Reading a minibinder interface on RsfS

The target is the ribosomal silencing factor RsfS from the Bacteroidota/Chlorobiota group, a protein whose family keeps ribosomal subunits from joining. The site combines a strand surface, neighbouring loops and a helical patch, with aromatic side chains lying among charged ones.

Target sequence: MGRALKSRNKNSKELAKWCSKVAMDKLAKDIVLIDLTEIETAPADYFVLCSCDSDVQMRAIVEEVELRCKKEKVRKPRIEGYNSSYWILLDFFEVVFHIFYHQARKFYNIERLWSDGNFYKLSESGRMVAVRDKTKLLAELEQIGATEYGA

Starting binder, a helical design of 65 residues: MEEIKKEFKKFLKENGQDDAFEFLVEELGHDPEEILEQFAQAKKEGVEKVYLKLLKIIVERAKER

Predicted complex (target, then binder):
């Protein structure tokens, strides 16, 4: 019986919130959560995204995740790009946590690819706030560090 | 972008993901030009393996569902 695995799926929202709180505690910006649970072909239940000002900050988030995983008995993620200056991916299976250097984030535009999901931003007080206007959010994220070509 | 598409398909083949591009476009409805632009940027930034990891997550888990 797969009951233990399914009970972990019921907690994917809390894991996503947990990731976003680590990002916030490490002063990451533009923290976005994408709820993909209504998309049948989606690769995870949640994506969490954040923007950092340096690779040191990016790695500080990863190190804090690893520390808290051990302390709180949360399953450790598989990590890709740990030594990258631009993009680190933490794969918890039901949550995929993307840590970006802020200028790199606009080029990959993960939010646009998954725009059918339900979007949340993390407020300064740590509350998840539903995004009502996804078009406005996507435009704001693309404008951060954007350079207009051909203008 | 025929050159970058050729490079991307070669990269996918070398990493055991021969059908990933077509699967992303045809089965999942992703924009082929955006995929190629993302790959080009990932190569430029040296993060093509991170991009590949994301693509593998997307493709493999979609096929499992």
């Amino acid at each position: 019986m797969g009951r233990a695995l399914k009970s972990r799926n019921k907690n994917s929202k809390e894991l996503a919130k947990w990731c976003s709180k680590v990002a916030m505690d490490k002063l990451a910006k533009d923290i976005v959560l994408i709820d993909l649970t209504e998309i049948e072909t989606a690769p995870a239940d949640y994506f969490v995204l954040c923007s950092c000002d340096s690779d040191v900050q990016m790695r500080a988030i990863v190190e804090e995740v690893e520390l808290r995983c051990k302390k709180e008995k949360v399953r450790k993620p598989r990590i890709e790009g740990y030594n990258s200056s631009y993009w680190i991916l933490l794969d918890f299976f039901e949550v995929v946590f993307h840590i970006f250097y802020h200028q790199a984030r606009k080029f990959y535009n993960i939010e646009r690819l998954w725009s059918d999901g339900n979007f949340y931003k993390l407020s300064e007080s740590g509350r998840m706030v539903a995004v009502r206007d996804k078009t406005k959010l996507l435009a704001e994220l693309e404008q951060i560090g954007a350079t207009e070509y051909g203008a | 972008m025929e050159e970058i598409k050729k490079e991307f398909k070669k990269f996918l083949k070398e990493n055991g993901q021969d059908d990933a591009f077509e699967f992303l476009v045809e089965e999942l409805g992703h924009d082929p030009e955006e995929i190629l632009e993302q790959f080009a940027q990932a190569k430029k930034e040296g993060v093509e393996k991170v991009y590949l990891k994301l693509l593998k997550i997307i493709v493999e888990r979609a096929k499992e569902r």

Every structure and every effect on binding described here is computed, and none is measured. Substitutions are always in the binder, and the residues they touch belong to the target. Each variant is built on, and compared with, the current lead, which is initially the starting design.

1. Glu34, in the binder's third helix, forms a salt bridge with target Arg112. What does p.Glu34Gln do? Prediction: affinity is about the same, and the lead stays. Gln34 gives up the bridge and rests against Leu113, which suggests that this charge pair contributes little overall.

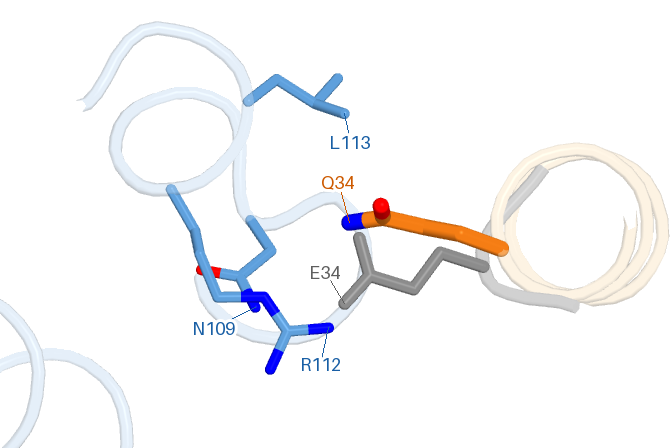
The p.Glu34Gln substitution near Asn109, Arg112 and Leu113, with the old side chain gray, the new one orange and target residues blue. Only one of the repeated predictions is pictured each time, with dashes for its possible hydrogen bonds; some don't hold up in repeat predictions, and the text doesn't count them.

2. Tyr51, in the fourth helix, lies against target Trp87. How does p.Tyr51Leu fare? Prediction: affinity holds steady, so Tyr51 remains. Leucine also touches Trp87, so an aromatic ring seems unnecessary for this contact.

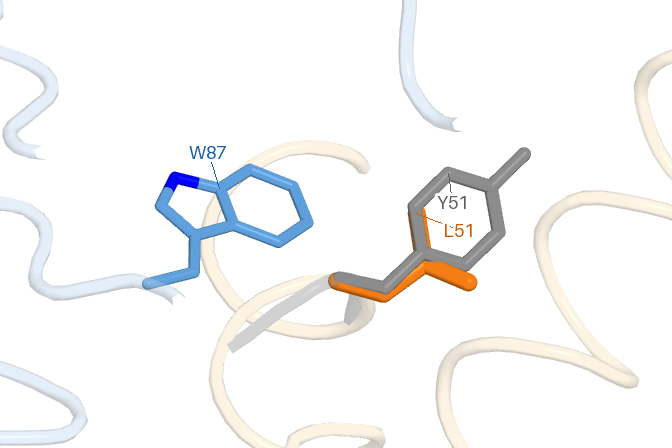
The p.Tyr51Leu substitution beside target Trp87.

3. Val50, in the same helix, sits on target strand residues Glu80, Trp87 and Leu89. What follows from p.Val50Ile? Prediction: affinity decreases, and the variant is dropped. Ile50 keeps those partners and reaches Gly81, but binder Lys53 and Ile57 each lose a contact. The extra carbon may push the helix away from the strands.

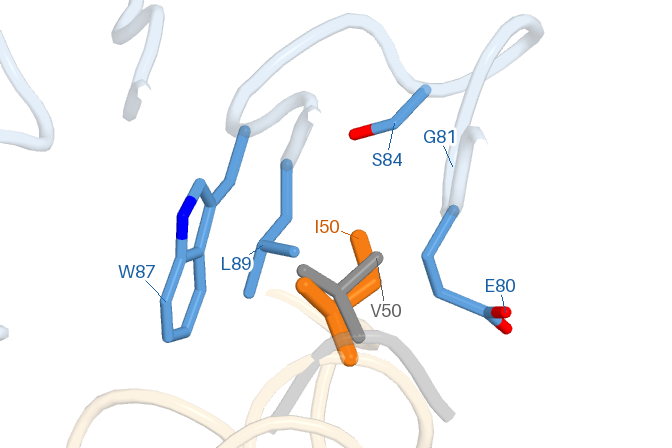
The p.Val50Ile substitution with target Glu80, Gly81, Ser84, Trp87 and Leu89.

4. Lys53, a turn further along, touches target Glu80 and Leu89, forms a salt bridge with Asp91 and lies near the positive Arg78. What about p.Lys53Thr? Prediction: affinity increases, making this the current lead. Thr53 hydrogen-bonds to Glu80, and binder Arg65 gains a hydrogen bond to the backbone of target Glu40. The new bonds and relief from repulsion by Arg78 probably outweigh the lost bridge.

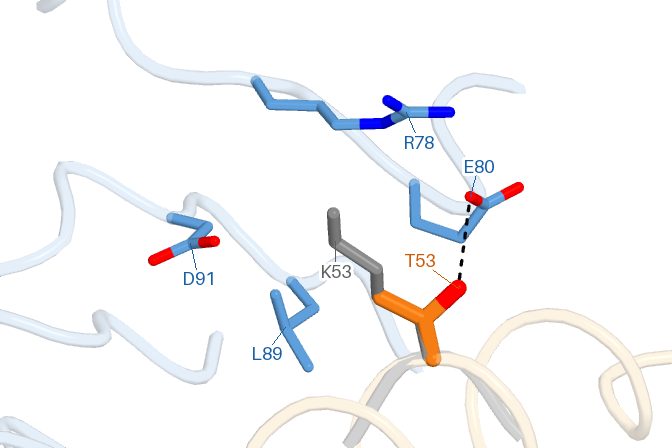
The p.Lys53Thr substitution among target Arg78, Glu80, Leu89 and Asp91.

5. Val50 still rests on target Glu80, Trp87 and Leu89. What happens with p.Val50His? Prediction: affinity decreases sharply, and valine stays. The model finds no reliable placement for the binder, so new contacts cannot be read. A bulky, polar ring plausibly fits poorly where even isoleucine is unfavorable.

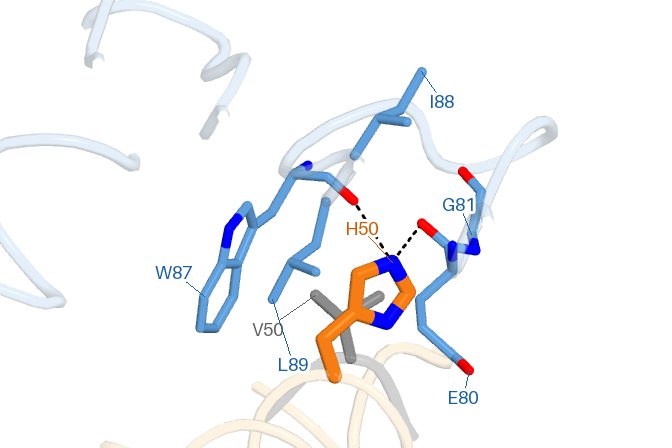
The p.Val50His substitution with target Glu80, Gly81, Trp87, Ile88 and Leu89.

6. Ile57, in the fourth helix, touches target Asp91. Does p.Ile57Met change anything? Prediction: affinity is essentially unchanged, as is the lead. The flexible methionine also reaches Val96, but binder Arg61 loses its salt bridge to Asp91, and the two effects may cancel.

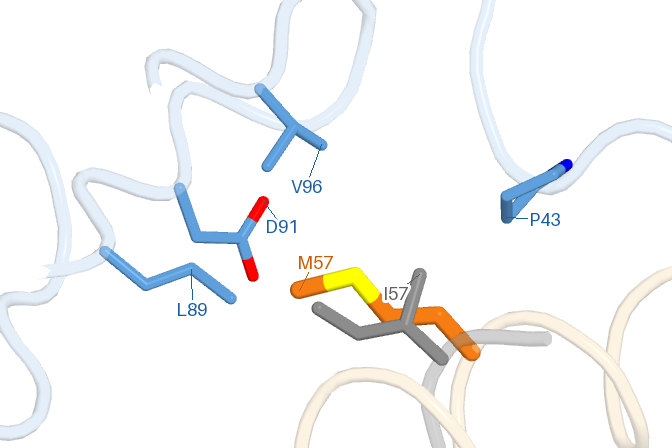
The p.Ile57Met substitution near target Pro43, Leu89, Asp91 and Val96.

7. Gln41, in the third helix, meets target Phe107 and Tyr108, while Lys49, in the fourth, touches Glu80. What comes of p.Gln41Met + p.Lys49Gln? Prediction: affinity increases, and both substitutions enter the current lead. The new residues keep the same partners. Methionine may suit the aromatic rings better than a polar amide does, but the credit cannot be divided between the two changes.

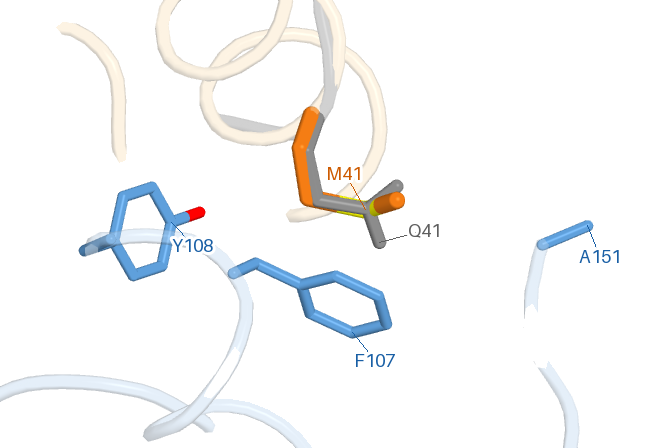
The p.Gln41Met substitution with target Phe107, Tyr108 and Ala151.

8. Glu45, in the third helix, touches target Tyr86 and hydrogen-bonds to Tyr108, and Val47, in the fourth, leans on Trp87. What is the effect of p.Glu45Asp + p.Val47Leu? Prediction: a large decrease in affinity rules out the pair. Asp45 adds a hydrogen bond to Tyr149, and Leu47 spreads onto Tyr86 and Tyr108. These added contacts do not explain the loss, though crowding among the rings is possible.

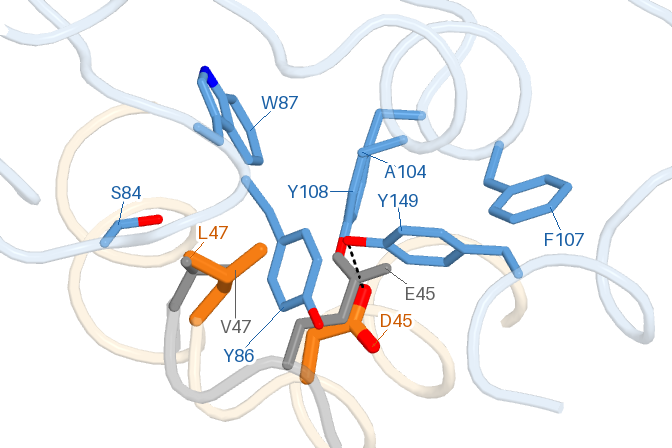
The p.Glu45Asp + p.Val47Leu substitutions with target Tyr86, Trp87, Tyr108, Tyr149 and nearby residues.

9. Val47 touches target Trp87. Arg61, late in the fourth helix, lies against Pro43 and Phe93, hydrogen-bonds to both backbones and forms a salt bridge with Asp91. How does p.Val47Tyr + p.Arg61Phe compare? Prediction: affinity decreases greatly, and the lead stands. No dependable bound arrangement emerges. Phenylalanine cannot make arginine's polar bonds, and tyrosine may be too large at 47, so either could be responsible.

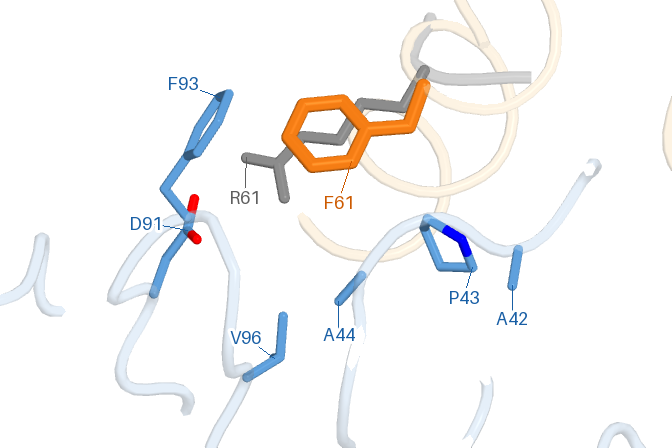
The p.Arg61Phe substitution near target Pro43, Asp91, Phe93 and Val96.

10. Tyr51 contacts target Trp87, and Ile57 now touches Pro43 as well as Asp91. Where does p.Tyr51Phe + p.Ile57Leu lead? Prediction: affinity decreases steeply, and neither change is kept. Phe51 still meets Trp87, while Leu57 keeps Asp91 but loses Pro43. Binder His30 and Gln49 also lose contacts. These modest shifts hardly explain so large a drop, especially as each position has tolerated another nonpolar residue.

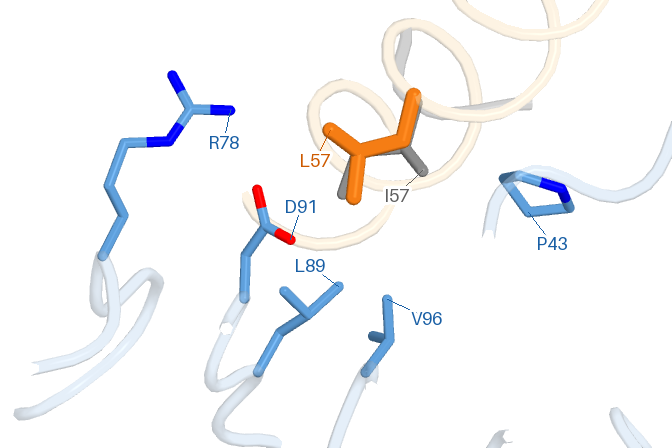
The p.Ile57Leu substitution with target Pro43, Arg78, Leu89, Asp91 and Val96.

11. His30, in a binder loop, touches target Leu113, and Glu45 meets Tyr86 and Tyr108. What results from p.His30Tyr + p.Glu45Asp? Prediction: affinity decreases, so the lead is retained. Tyr30 adds a hydrogen bond to Trp114, and Asp45 bonds to Tyr108 and Tyr149. However, binder Gln38 and Ala42 lose their packing against Tyr108, and Ala42 its backbone hydrogen bond too. A looser hold on that ring may be the cost, though neither substitution is tested alone.

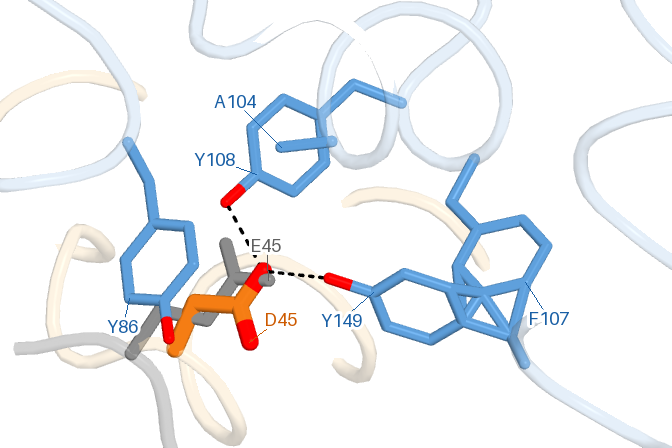
The p.Glu45Asp substitution with target Tyr86, Ala104, Phe107, Tyr108 and Tyr149.

12. Glu45 contacts target Tyr86 and Tyr108, while Arg61 links Pro43, Phe93 and Asp91. What does p.Glu45Thr + p.Arg61Leu bring? Prediction: affinity decreases markedly, and the variant is set aside. Thr45 preserves its contacts. Leu61 still touches Pro43 and Phe93 but makes neither the hydrogen bonds nor the salt bridge, and binder Ala42 loses Tyr108. The missing polar network is a likely contributor.

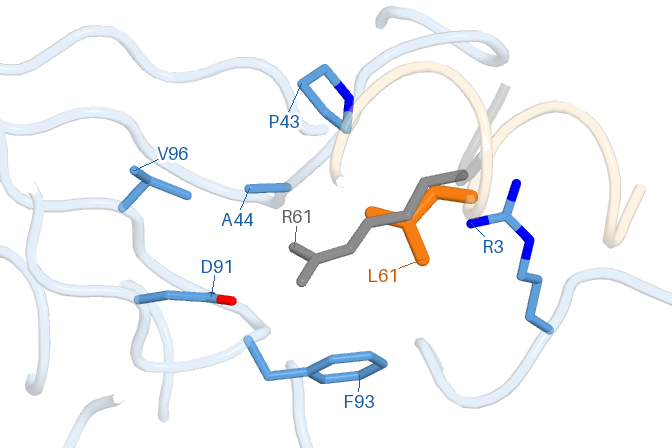
The p.Arg61Leu substitution near target Pro43, Ala44, Asp91, Phe93 and Val96.

13. In the current lead, Glu34 only grazes target Asn109 and Arg112, and Arg61 bonds to Pro43, Phe93 and Asp91. What is expected of p.Glu34Lys + p.Arg61Gln? Prediction: affinity decreases sharply, leaving the lead in place. Lys34 finds no lasting partner, and Gln61 merely touches Pro43. Glutamine probably lacks the reach and charge to replace arginine, although a lysine near target Arg112 could also hurt.

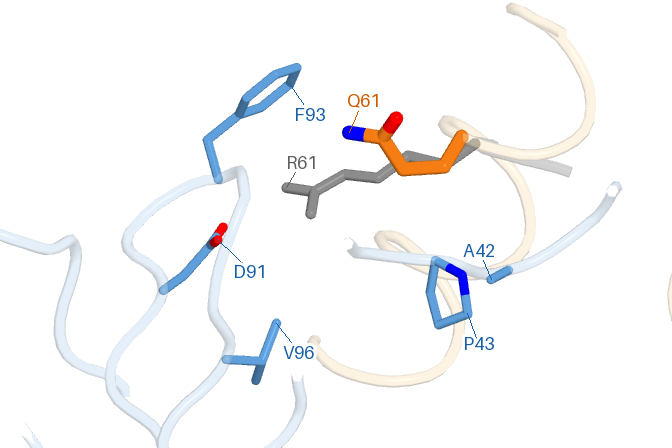
The p.Arg61Gln substitution with target Ala42, Pro43, Asp91, Phe93 and Val96.

14. Glu45 touches target Tyr86 and hydrogen-bonds to Tyr108, whereas Glu64, at the end of the fourth helix, has no regular partner. How does p.Glu45Gln + p.Glu64Ser turn out? Prediction: affinity increases, and this variant becomes the current lead. Gln45 keeps both contacts, Ser64 stays clear of the target, and binder Glu34 regains its bridge to Arg112. Shedding two negative charges may help near a site with several acidic residues, but the individual contributions are unknown.

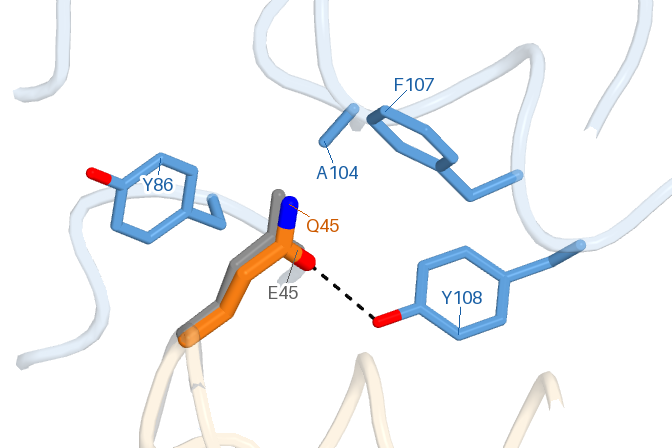
The p.Glu45Gln substitution beside target Tyr86, Ala104, Phe107 and Tyr108.

15. With Glu34 again paired to target Arg112, what does p.Glu34Met do? Prediction: there is no appreciable change in affinity, and glutamate stays. Like glutamine earlier, methionine trades the bridge for contact with Leu113, again suggesting that the bridge is dispensable.

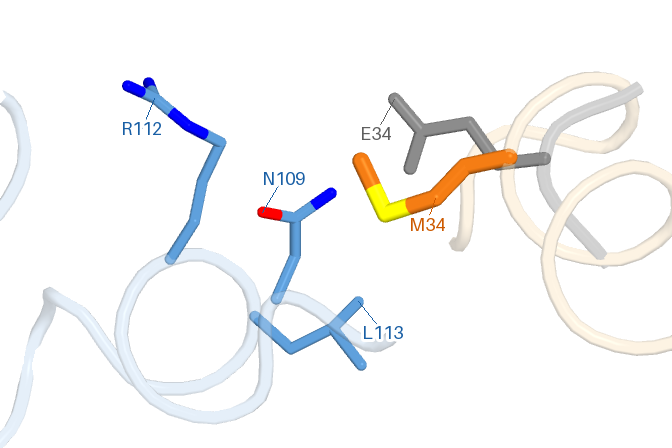
The p.Glu34Met substitution near target Asn109, Arg112 and Leu113.

16. Leu28, in the second helix, touches target Thr41, and Val47 rests on Trp87. What follows from p.Leu28Gln + p.Val47Trp? Prediction: the decrease in affinity is large, and the pair is discarded. Gln28 hydrogen-bonds to the Thr41 backbone. Trp47 leaves Trp87 for Tyr86, Ala104, Phe107 and Tyr108, while binder Ala42 loses Tyr108. The big ring may displace existing packing, though Gln28 could share the blame.

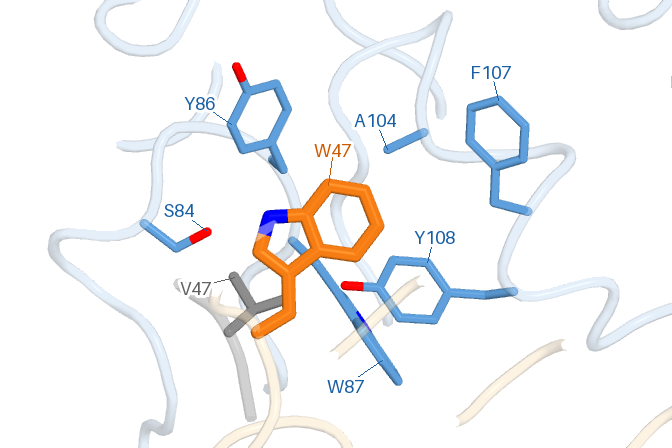
The p.Val47Trp substitution among target Tyr86, Trp87, Ala104, Phe107 and Tyr108.

17. Gln49 only brushes target Glu80, and Ile57 sits against Asp91. What happens with p.Gln49His + p.Ile57Glu? Prediction: affinity decreases greatly, and the lead is unchanged. His49 makes no stable contact, and Glu57 lies against Pro43 and Trp114 instead. Binder Leu28, His30 and Gln38 each lose an interaction. Repulsion between Glu57 and Asp91 may shift the binder, although His49 is not tested separately.

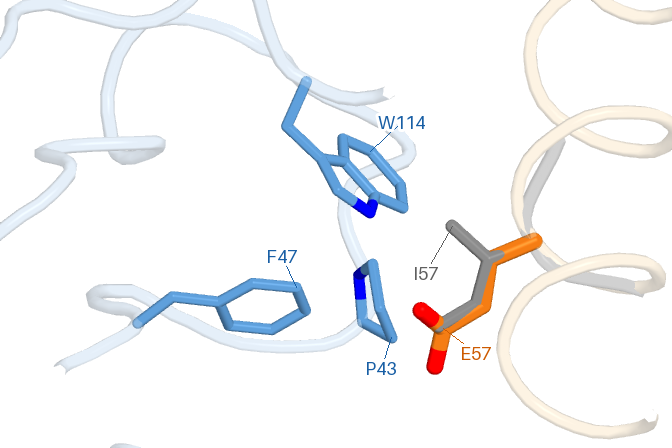
The p.Ile57Glu substitution with target Pro43, Phe47 and Trp114, the old binder being overlaid on the new pose.

The best design overall is variant 14, which carries p.Gln41Met + p.Glu45Gln + p.Lys49Gln + p.Lys53Thr + p.Glu64Ser. Its predicted affinity is far higher than that of the starting design, and its interface is modelled with confidence.

Final binder sequence: MEEIKKEFKKFLKENGQDDAFEFLVEELGHDPEEILEQFAMAKKQGVEQVYLTLLKIIVERAKSR

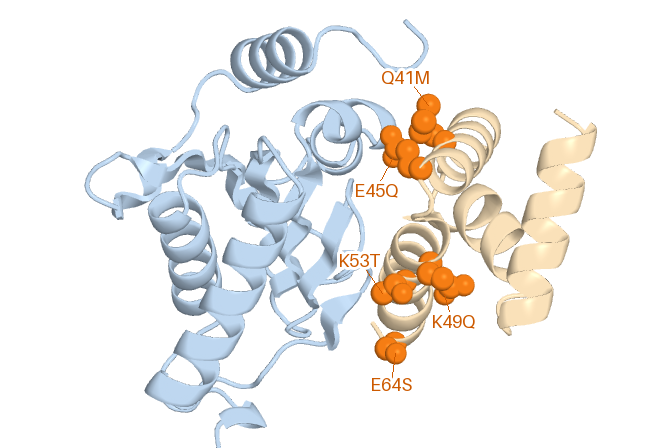
The final complex, with the target pale blue, the binder pale orange and side chains that differ from the start shown as orange spheres.

For this target, the predictions favor a closely fitting fourth helix. Binder Val47, Val50, Tyr51 and Leu54 cover target Trp87, and Ile58 meets Pro43 and Trp114. Position 50 prefers valine to either larger residue tried, and 53 prefers a short, neutral hydrogen-bonding threonine to lysine. Leucine is tolerated at 51 and methionine at 57. Arg61 appears worth keeping for its bonds to target Pro43, Phe93 and Asp91.

On the third helix, the predictions favor keeping binder Gln38 and Ala42 against target Tyr108, with nonpolar Met41 on Phe107 and neutral Gln45 on Tyr86 and Tyr108, the latter two each supported only alongside another substitution. Position 34 accepts glutamate, glutamine or methionine. The clearest thing to avoid is extra bulk at 50. Larger residues at 47, shorter ones at 45, an acid at 57 and loss of Arg61 also accompany lower predicted affinity, though always in paired substitutions.